# Substitutions at the interface between a nanobody and a PASTA domain-containing protein

The target, from a Microbacteriaceae PASTA domain-containing protein: MGGAVDSGIENLKGTAQKAVEDAAGEALNGAGITTDGTLPASFPAEVPLVPGTTRGGGAGPDGTGWVAQITVSGADQFAVAQRQLEAAGYTASGVDTDAESGFGTFTGAAYRVVLTVSTDSEGQAIATYVVTSV

The starting nanobody: QVQLVQSGGGLVQAGGSLRLSCAASVRSFNFYLMGWYRQAPGKQRELVADIDGNGGTNYADSGKGRFTISRDNAKNTVYLQMNRLKPEDTAVYYCHAESLLLPRTDAWGQGTQVTVSS

Structure prediction before any mutation:
């Protein structure tokens, strides 16, 4: 069973794209995403984020969902982010990675995290964390 | 696969007004930076205006003060109101959607001709 992915860097698998969009839609419930270099003030501090430059994020109006986006050095940073979440007590499921992207769901005691790393046409990789309260 | 269907456009006298519309087939329209671009013959496609899911707008100088971008998130639609049109506004106008959630997920509308007669 493989998550075969086209070799292009924008080609996060269609099922993974849908999963991320659905999770973000539920998490943000109509709120948008900013790219102003800041995370929402309410973002849960106990959710560890992979090292990198904050691109932006969003927070849902109900206080139960968030998005964080971090610019990272490459798609290999999915594995770093996964290890970090697992060390913090999250259980991974549905992990699917290739040379240019990664996707997985991480469930902890308080939060569920849908994580993806994908690389844009300029070679810049973005880690996107969609966080919802359990 | 984002699909964008544009409407509006046409021929109008200088000083007149037009409203362009663009409907997007997306799940979460609020994650998209929506924009209008235009391309006159022999010129490069250039930004006219864009608007993020929270209503933040950005305008190019050429239409500032005359053009207004807006969006209706309930209808997945972005609009460009163009007032006091000039012959130099004549171009094909394109709707653009760019996902702020997923890199390299963007789409263009089919284009609509705007012709401003003097």
């Amino acid at each position: 069973m493989g998550g075969a992915v086209d070799s292009g860097i924008e080609n996060l698998k269609g099922t993974a794209q849908k999963a991320v969009e659905d999770a973000a839609g539920e998490a943000l419930n109509g709120a948008g995403i900013t790219t102003d270099g800041t995370l929402p003030a309410s973002f849960p501090a106990e959710v560890p984020l992979v090292p990198g430059t904050t691109r932006g994020g969003g927070a849902g109006p109900d206080g139960t969902g968030w998005v964080a986006q971090i610019t990272v050095s490459g798609a290999d940073q999915f594995a770093v982010a996964q290890r970090q979440l697992e060390a913090a007590g999250y259980t991974a499921s549905g992990v699917d990675t290739d040379a240019e992207s990664g996707f997985g769901t991480f469930t902890g005691a308080a939060y569920r995290v849908v994580l993806t790393v994908s690389t844009d046409s300029e070679g810049q990789a973005i880690a996107t964390y969609v966080v919802t309260s359990v | 696969q984002v699909q964008l269907v544009q409407s509006g456009g046409g021929l109008v006298q200088a000083g007149g007004s037009l409203r362009l519309s663009c409907a997007a087939s997306v799940r979460s329209f609020n994650f998209y930076l929506m924009g209008w671009y235009r391309q006159a013959p022999g010129k490069q496609r250039e930004l006219v205006a864009d608007i993020d899911g929270n209503g933040g707008t950005n305008y190019a100088d050429s239409g500032k003060g005359r053009f207004t971008i807006s969006r209706d998130n309930a209808k997945n639609t972005v609009y460009l109101q163009m007032n006091r049109l000039k012959p130099e506004d004549t171009a094909v106008y394109y709707c653009h959607a760019e996902s702020l959630l997923l890199p390299r997920t963007d789409a263009w509308g089919q284009g609509t001709q705007v012709t401003v007669s003097s």

The binder's CDR1 and CDR3 loops lie against a target helix, where Val20, Ala24, Gly25 and Leu28 join nearby Ile33 in a nonpolar patch bordered by acidic Glu21 and Asp22. CDR3 also reaches target strands bearing Gln69, Asp120 and Ile126, while CDR2 meets target Gly32.

All structures and outcomes here come from computational prediction, with no affinities measured. Numbering is sequential along each chain and follows no antibody scheme. Each trial alters the binder and is compared with the parent sequence, the best design up to that point.

## Trial 1: Arg104Gly

Binder Arg104, in CDR3, rests against target Asp120. Removing its side chain is predicted to be harmless, and the parent sequence stays. Gly104 only grazes the target, while binder Tyr32 gains hydrogen bonds to target Gln17 and Glu21. The arginine seems dispensable in this setting.

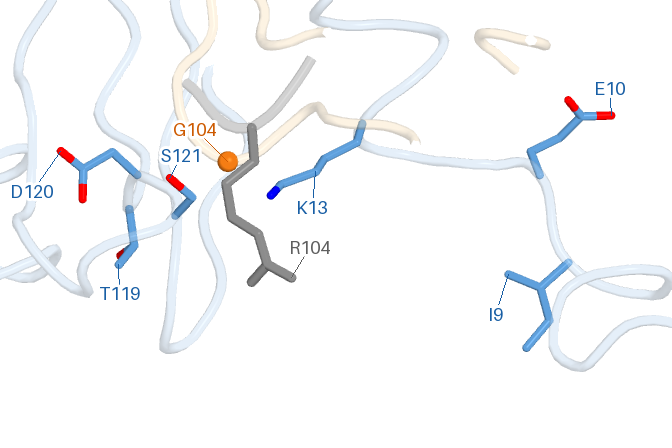
Arg104Gly, with the old side chain gray, the new residue orange, and target residues including Thr119, Asp120 and Ser121 blue. In every panel, a dashed line is a polar contact in that particular model; the text follows the consensus of the predictions, so the two can differ.

## Trial 2: Ser28Tyr and Pro103Leu

In CDR1, Ser28 scarcely reaches target Glu21 and Gly25; in CDR3, Pro103 contacts target Asp120 and Ile126. The pair ranks better and becomes the parent sequence. Tyr28 lies against both helix residues, and Leu103 adds target Thr119 to the proline's contacts. A helical glycine leaves room for a ring, which may favor tyrosine, but either substitution could supply the gain.

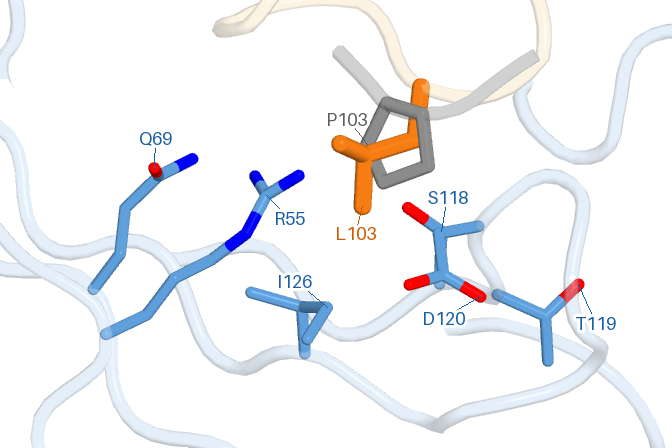
Pro103Leu beside target Thr119, Asp120 and Ile126.

## Trial 3: Phe31Leu

Phe31 of CDR1 covers target Ala24, Gly25, Leu28 and Ile33. Leucine outperforms it in silico and is carried forward. Of those contacts, Leu31 keeps only Ile33, while binder Tyr28 now also reaches target Asp22. A smaller hydrophobic side chain may let the neighboring residues settle more comfortably.

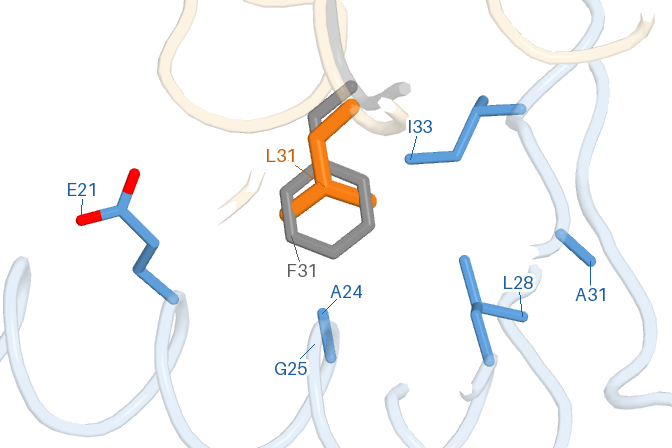
Phe31Leu among target Ala24, Gly25, Leu28 and Ile33.

## Trial 4: Leu101Arg and Leu102Ala

In CDR3, Leu101 sits on target Val20, Glu21, Ala24 and Ile33, and Leu102 on target Gln17. The ranking hardly moves, so neither substitution is kept. The binder shifts: Arg101 forms a salt bridge with target Asp120, close to the like charge of target Arg55, and the Ala102 backbone hydrogen-bonds to target Ser118. These new bonds may offset the lost packing.

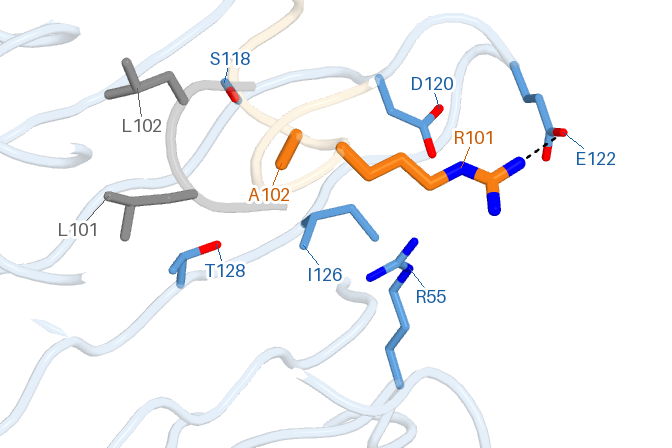
Leu101Arg and Leu102Ala near target Arg55, Ser118 and Asp120, with the old binder overlaid on the new pose.

## Trial 5: Leu102Val

Binder Leu102, which touches target Gln17, becomes the shorter, beta-branched valine. This design ranks worse and is dropped. Val102 leaves the helix for target Ile126, and its backbone bonds to target Ser118. Branching close to the backbone may favor a less suitable loop shape.

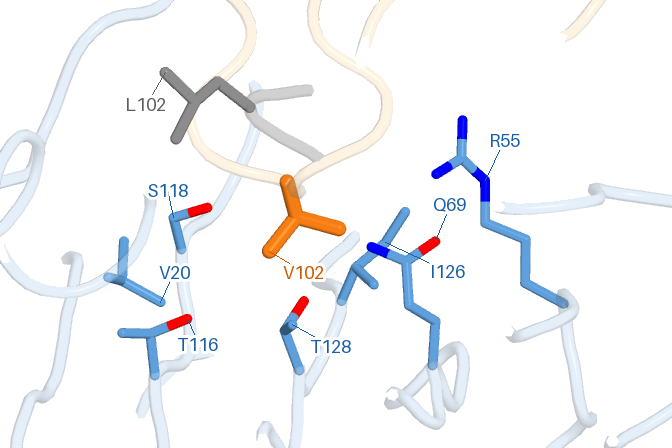
Leu102Val with target Val20, Ser118 and Ile126.

## Trial 6: Arg27Ser and Leu102Phe

Arg27 of CDR1 forms a salt bridge with target Asp22 but lies near positively charged target Lys18; binder Leu102 contacts target Gln17. Together the substitutions are predicted to be harmless, leaving the parent sequence in place. Ser27 makes no lasting contact, and Phe102 meets target Gln17 and Val20. Losing an attraction along with a repulsion may cost little.

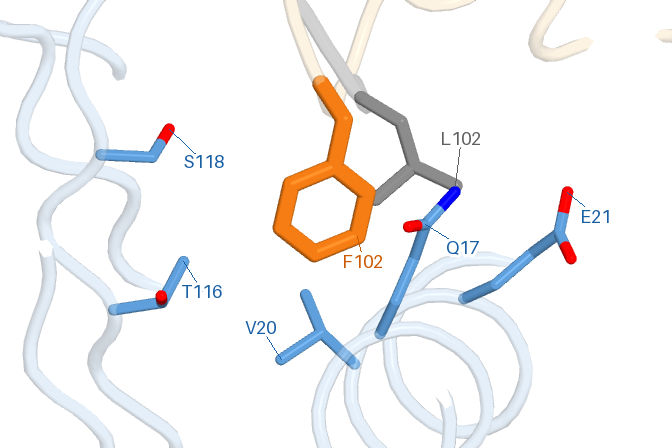
Leu102Phe beside target Gln17, Val20 and Glu21.

## Trial 7: Tyr28Phe and Arg104Ser

Binder Tyr28 spans target Glu21, Asp22 and Gly25, while binder Arg104 leans on target Asp120. The variant ranks level with the parent sequence and is not adopted. Phe28 covers the same residues, and Ser104 loses touch with the target. At position 28, the ring appears to matter more than the hydroxyl.

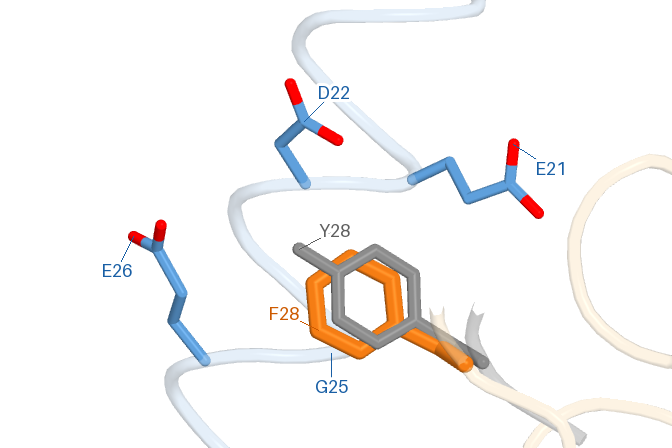
Tyr28Phe against target Glu21, Asp22 and Gly25.

## Trial 8: Leu101Phe and Leu103Phe

Binder Leu101 occupies the nonpolar patch, and Leu103 lies on target Thr119, Asp120 and Ile126. With both made aromatic, the design ranks far worse and is discarded. Phe101 only brushes the target, and Phe103 moves to target Ser118. One or both rigid rings probably fail to fit where leucine does.

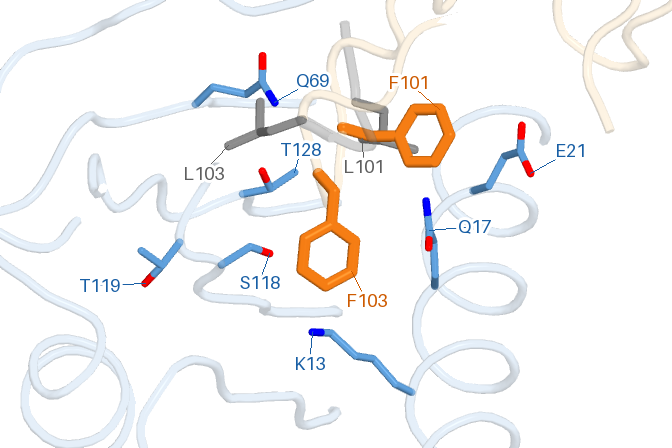
Leu101Phe and Leu103Phe with target Glu21, Gln69, Ser118 and Thr128.

## Trial 9: Asp106Glu

Asp106 of CDR3 has no persistent target contact. Lengthening it by a methylene is predicted to be helpful, giving a new parent sequence. Glu106 hydrogen-bonds to target Ser7, binder Thr105 to target Glu10, and binder Arg104 to target Thr119. The benefit plausibly comes from this whole stretch engaging the target, including its N-terminal loop.

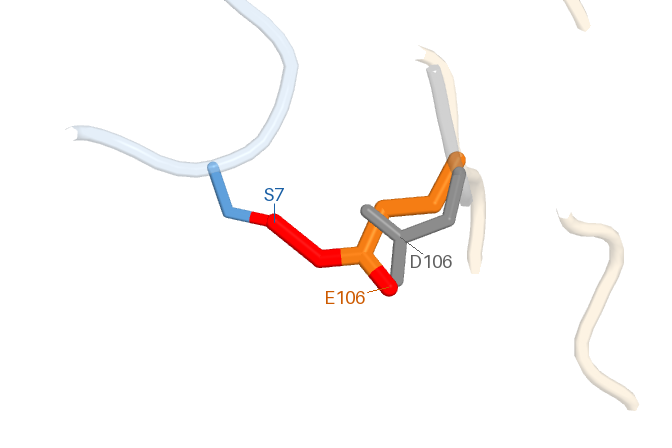
Asp106Glu beside target Ser7.

## Trial 10: Arg27Thr

Binder Arg27 still pairs with target Asp22 near target Lys18. Threonine makes no appreciable difference to the ranking, so arginine remains. Thr27 has no stable target partner. As with serine, this suggests that the salt bridge is worth little beside a repelling charge.

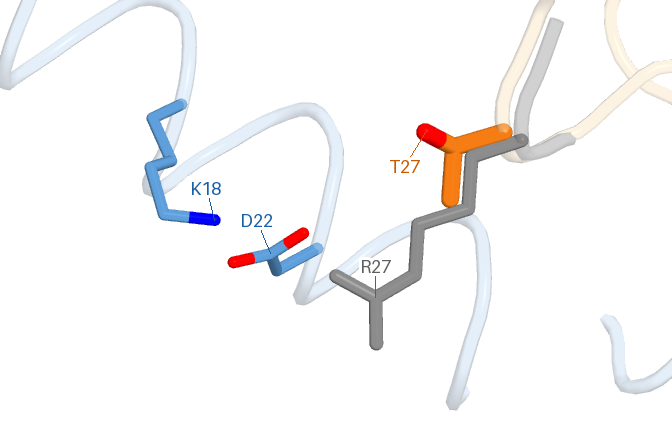
Arg27Thr near target Lys18 and Asp22.

## Trial 11: Leu31Trp

In the current parent sequence, Leu31 touches target Ala24 and Ile33. Tryptophan underperforms severely in silico and is rejected. Its ring adds target Glu21, Gly25 and Leu28, yet binder Arg27 and Tyr28 lose their bonds to target Asp22. Its bulk probably displaces the rest of CDR1, so broader contact at one position need not improve the whole interface.

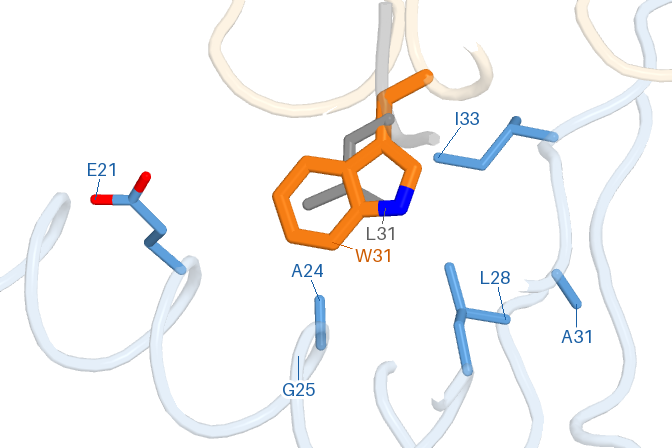
Leu31Trp among target Glu21, Ala24, Gly25, Leu28 and Ile33.

## Trial 12: Tyr28Glu and Leu101Ser

Binder Tyr28 lies along the helix and hydrogen-bonds to target Asp22; binder Leu101 covers target Val20, Glu21 and Ala24. The combination is predicted to be very harmful, and the parent sequence stands. Glu28 retains only target Gly25, while Ser101 hardly reaches the patch. Lost nonpolar packing and an added charge near the helix's acids could both contribute.

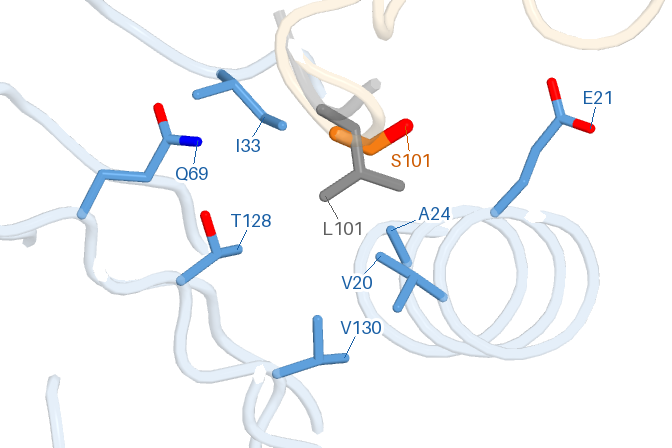
Leu101Ser facing target Val20, Glu21, Ala24 and Ile33.

## Trial 13: Leu31Asp

Binder Leu31, on target Ala24 and Ile33, becomes a charged residue of similar shape. The result ranks far worse, so leucine stays. Asp31 still touches target Ile33, but binder Tyr28 loses its hold on target Asp22. Stripping water from a carboxylate to place it on a nonpolar surface is a likely cost.

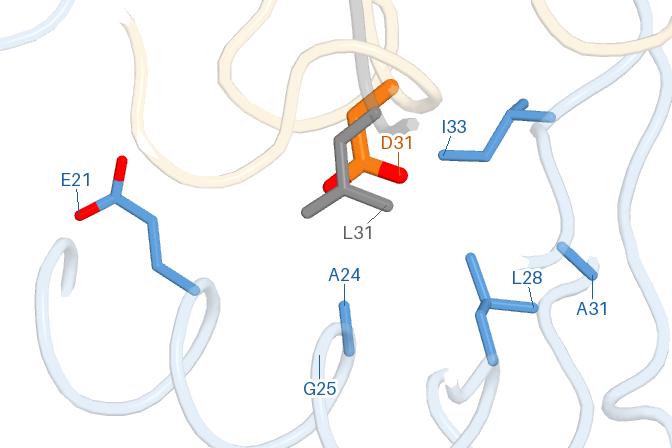
Leu31Asp near target Ala24, Leu28 and Ile33.

## Trial 14: Tyr28Asn

Binder Tyr28 covers target Glu21, Asp22 and Gly25. Asparagine underperforms in silico and is set aside. Asn28 hydrogen-bonds to the backbone of target Glu21 but gives up the ring's packing. This single substitution supports the idea that a broad aromatic face suits this part of the helix.

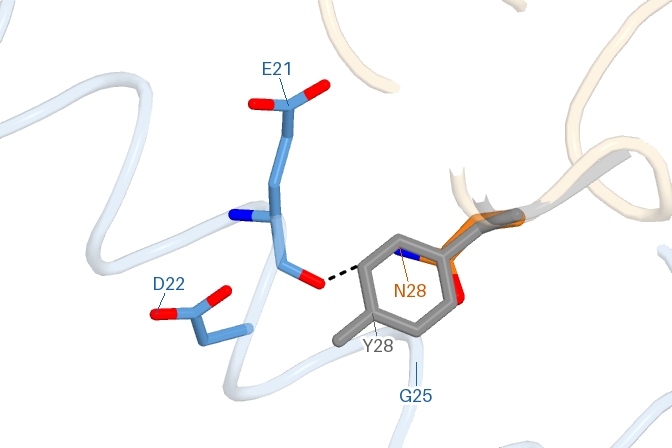
Tyr28Asn against target Glu21, Asp22 and Gly25.

## Trial 15: Asp52Glu

Asp52 of CDR2 skims target Ile33 and Thr34. The longer acid is predicted to be neutral and is not retained. Glu52 gains a hydrogen bond to target Thr35, while binder Thr105 loses one to target Glu10. The gains and losses may simply cancel.

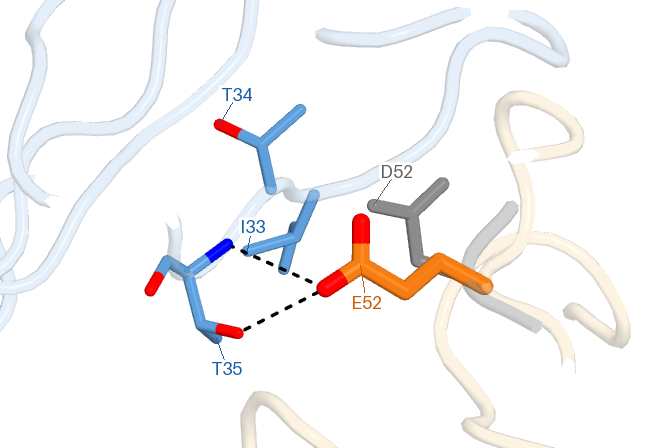
Asp52Glu beside target Ile33, Thr34 and Thr35.

## Trial 16: Leu102Tyr

Binder Leu102 rests on target Gln17. Tyrosine here ranks far worse, and the parent sequence is unchanged. Tyr102 moves onto target Thr116, Ser118 and Ile126, and binder Leu103 loses target Thr119 and Asp120. Since phenylalanine is tolerated in trial 6, the hydroxyl may drive this rearrangement, although the two designs also differ elsewhere.

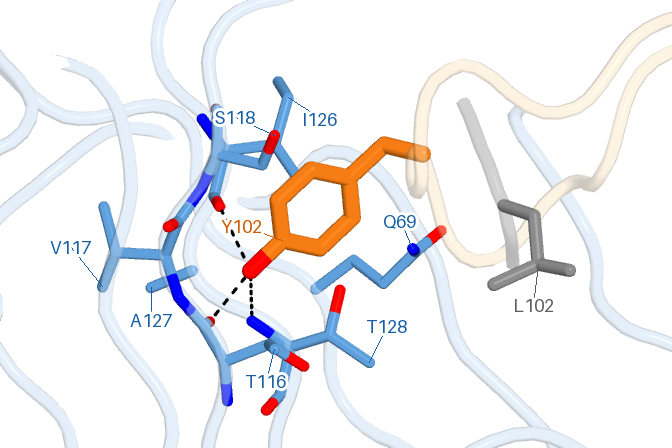
Leu102Tyr with target Thr116, Ser118 and Ile126.

## Trial 17: Asp52Asn and Leu101Ile

Binder Asp52 lightly touches target Ile33 and Thr34, and binder Leu101 contacts target Val20, Glu21 and Ala24. The pair outperforms the parent sequence in silico and replaces it. Asn52 remains peripheral, while Ile101 trades target Glu21 for target Ile33. A closer nonpolar match is a plausible reason, but it cannot be separated from removing the charge at position 52.

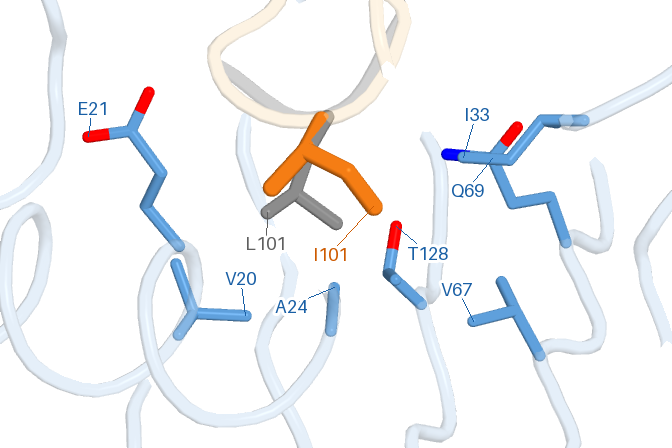
Leu101Ile among target Val20, Glu21, Ala24 and Ile33.

## Trial 18: Tyr28Glu and Arg104Asn

Binder Tyr28 spans target Glu21, Asp22 and Gly25. Binder Arg104 by now lies along target Gly8, Ile9 and Glu10 and hydrogen-bonds to target Thr119 and Asp120. Replacing both is predicted to be harmful, and neither change is kept. Glu28 sits near the like charge of target Asp22, and Asn104 makes only glancing contact. Repulsion, the loss of the arginine's network, or both may be responsible.

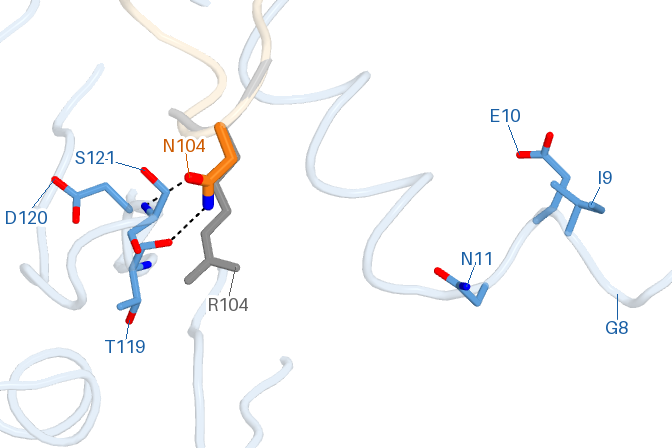
Arg104Asn near target Gly8, Ile9, Glu10, Thr119 and Asp120.

## The resulting design

The best design comes from trial 17 and ranks far better than the start, with a confidently predicted interface. It carries Ser28Tyr, Phe31Leu, Asp52Asn, Leu101Ile, Pro103Leu and Asp106Glu.

Its sequence: QVQLVQSGGGLVQAGGSLRLSCAASVRYFNLYLMGWYRQAPGKQRELVADINGNGGTNYADSGKGRFTISRDNAKNTVYLQMNRLKPEDTAVYYCHAESLILLRTEAWGQGTQVTVSS

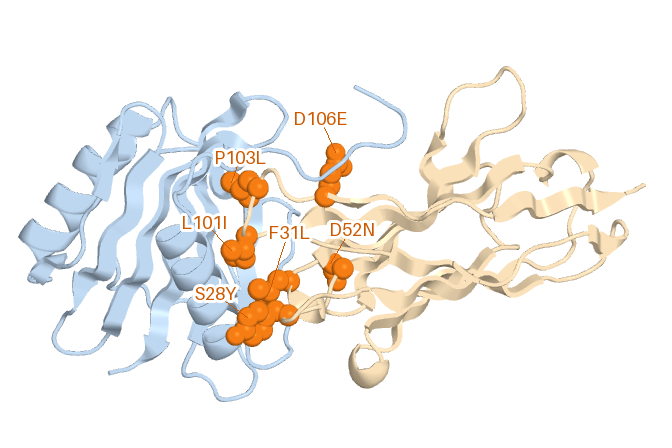
The final complex, with the target pale blue, the binder pale orange, and side chains that differ from the start as orange spheres.

## What this target wants from a binder

Along the target helix and Ile33, the predictions favor an aromatic ring at binder position 28 and medium-sized aliphatic side chains at 31 and 101. Leucine suits binder position 102, beside target Gln17, and 103, against the strands. Glutamate is favored over aspartate at 106, where CDR3 meets the target's N-terminal loop. Once that loop is engaged, binder Arg104 links it to the strands and may be worth keeping. Positions 27 and 52 tolerate the polar alternatives tried.

The predictions disfavor tryptophan or aspartate at 31, asparagine at 28, and valine or tyrosine at 102. Glutamate at 28, serine at 101 and phenylalanines at 101 and 103 also look risky, though that evidence comes only from paired substitutions. Overall, the models favor side chains that fit their patch while preserving their neighbors' contacts.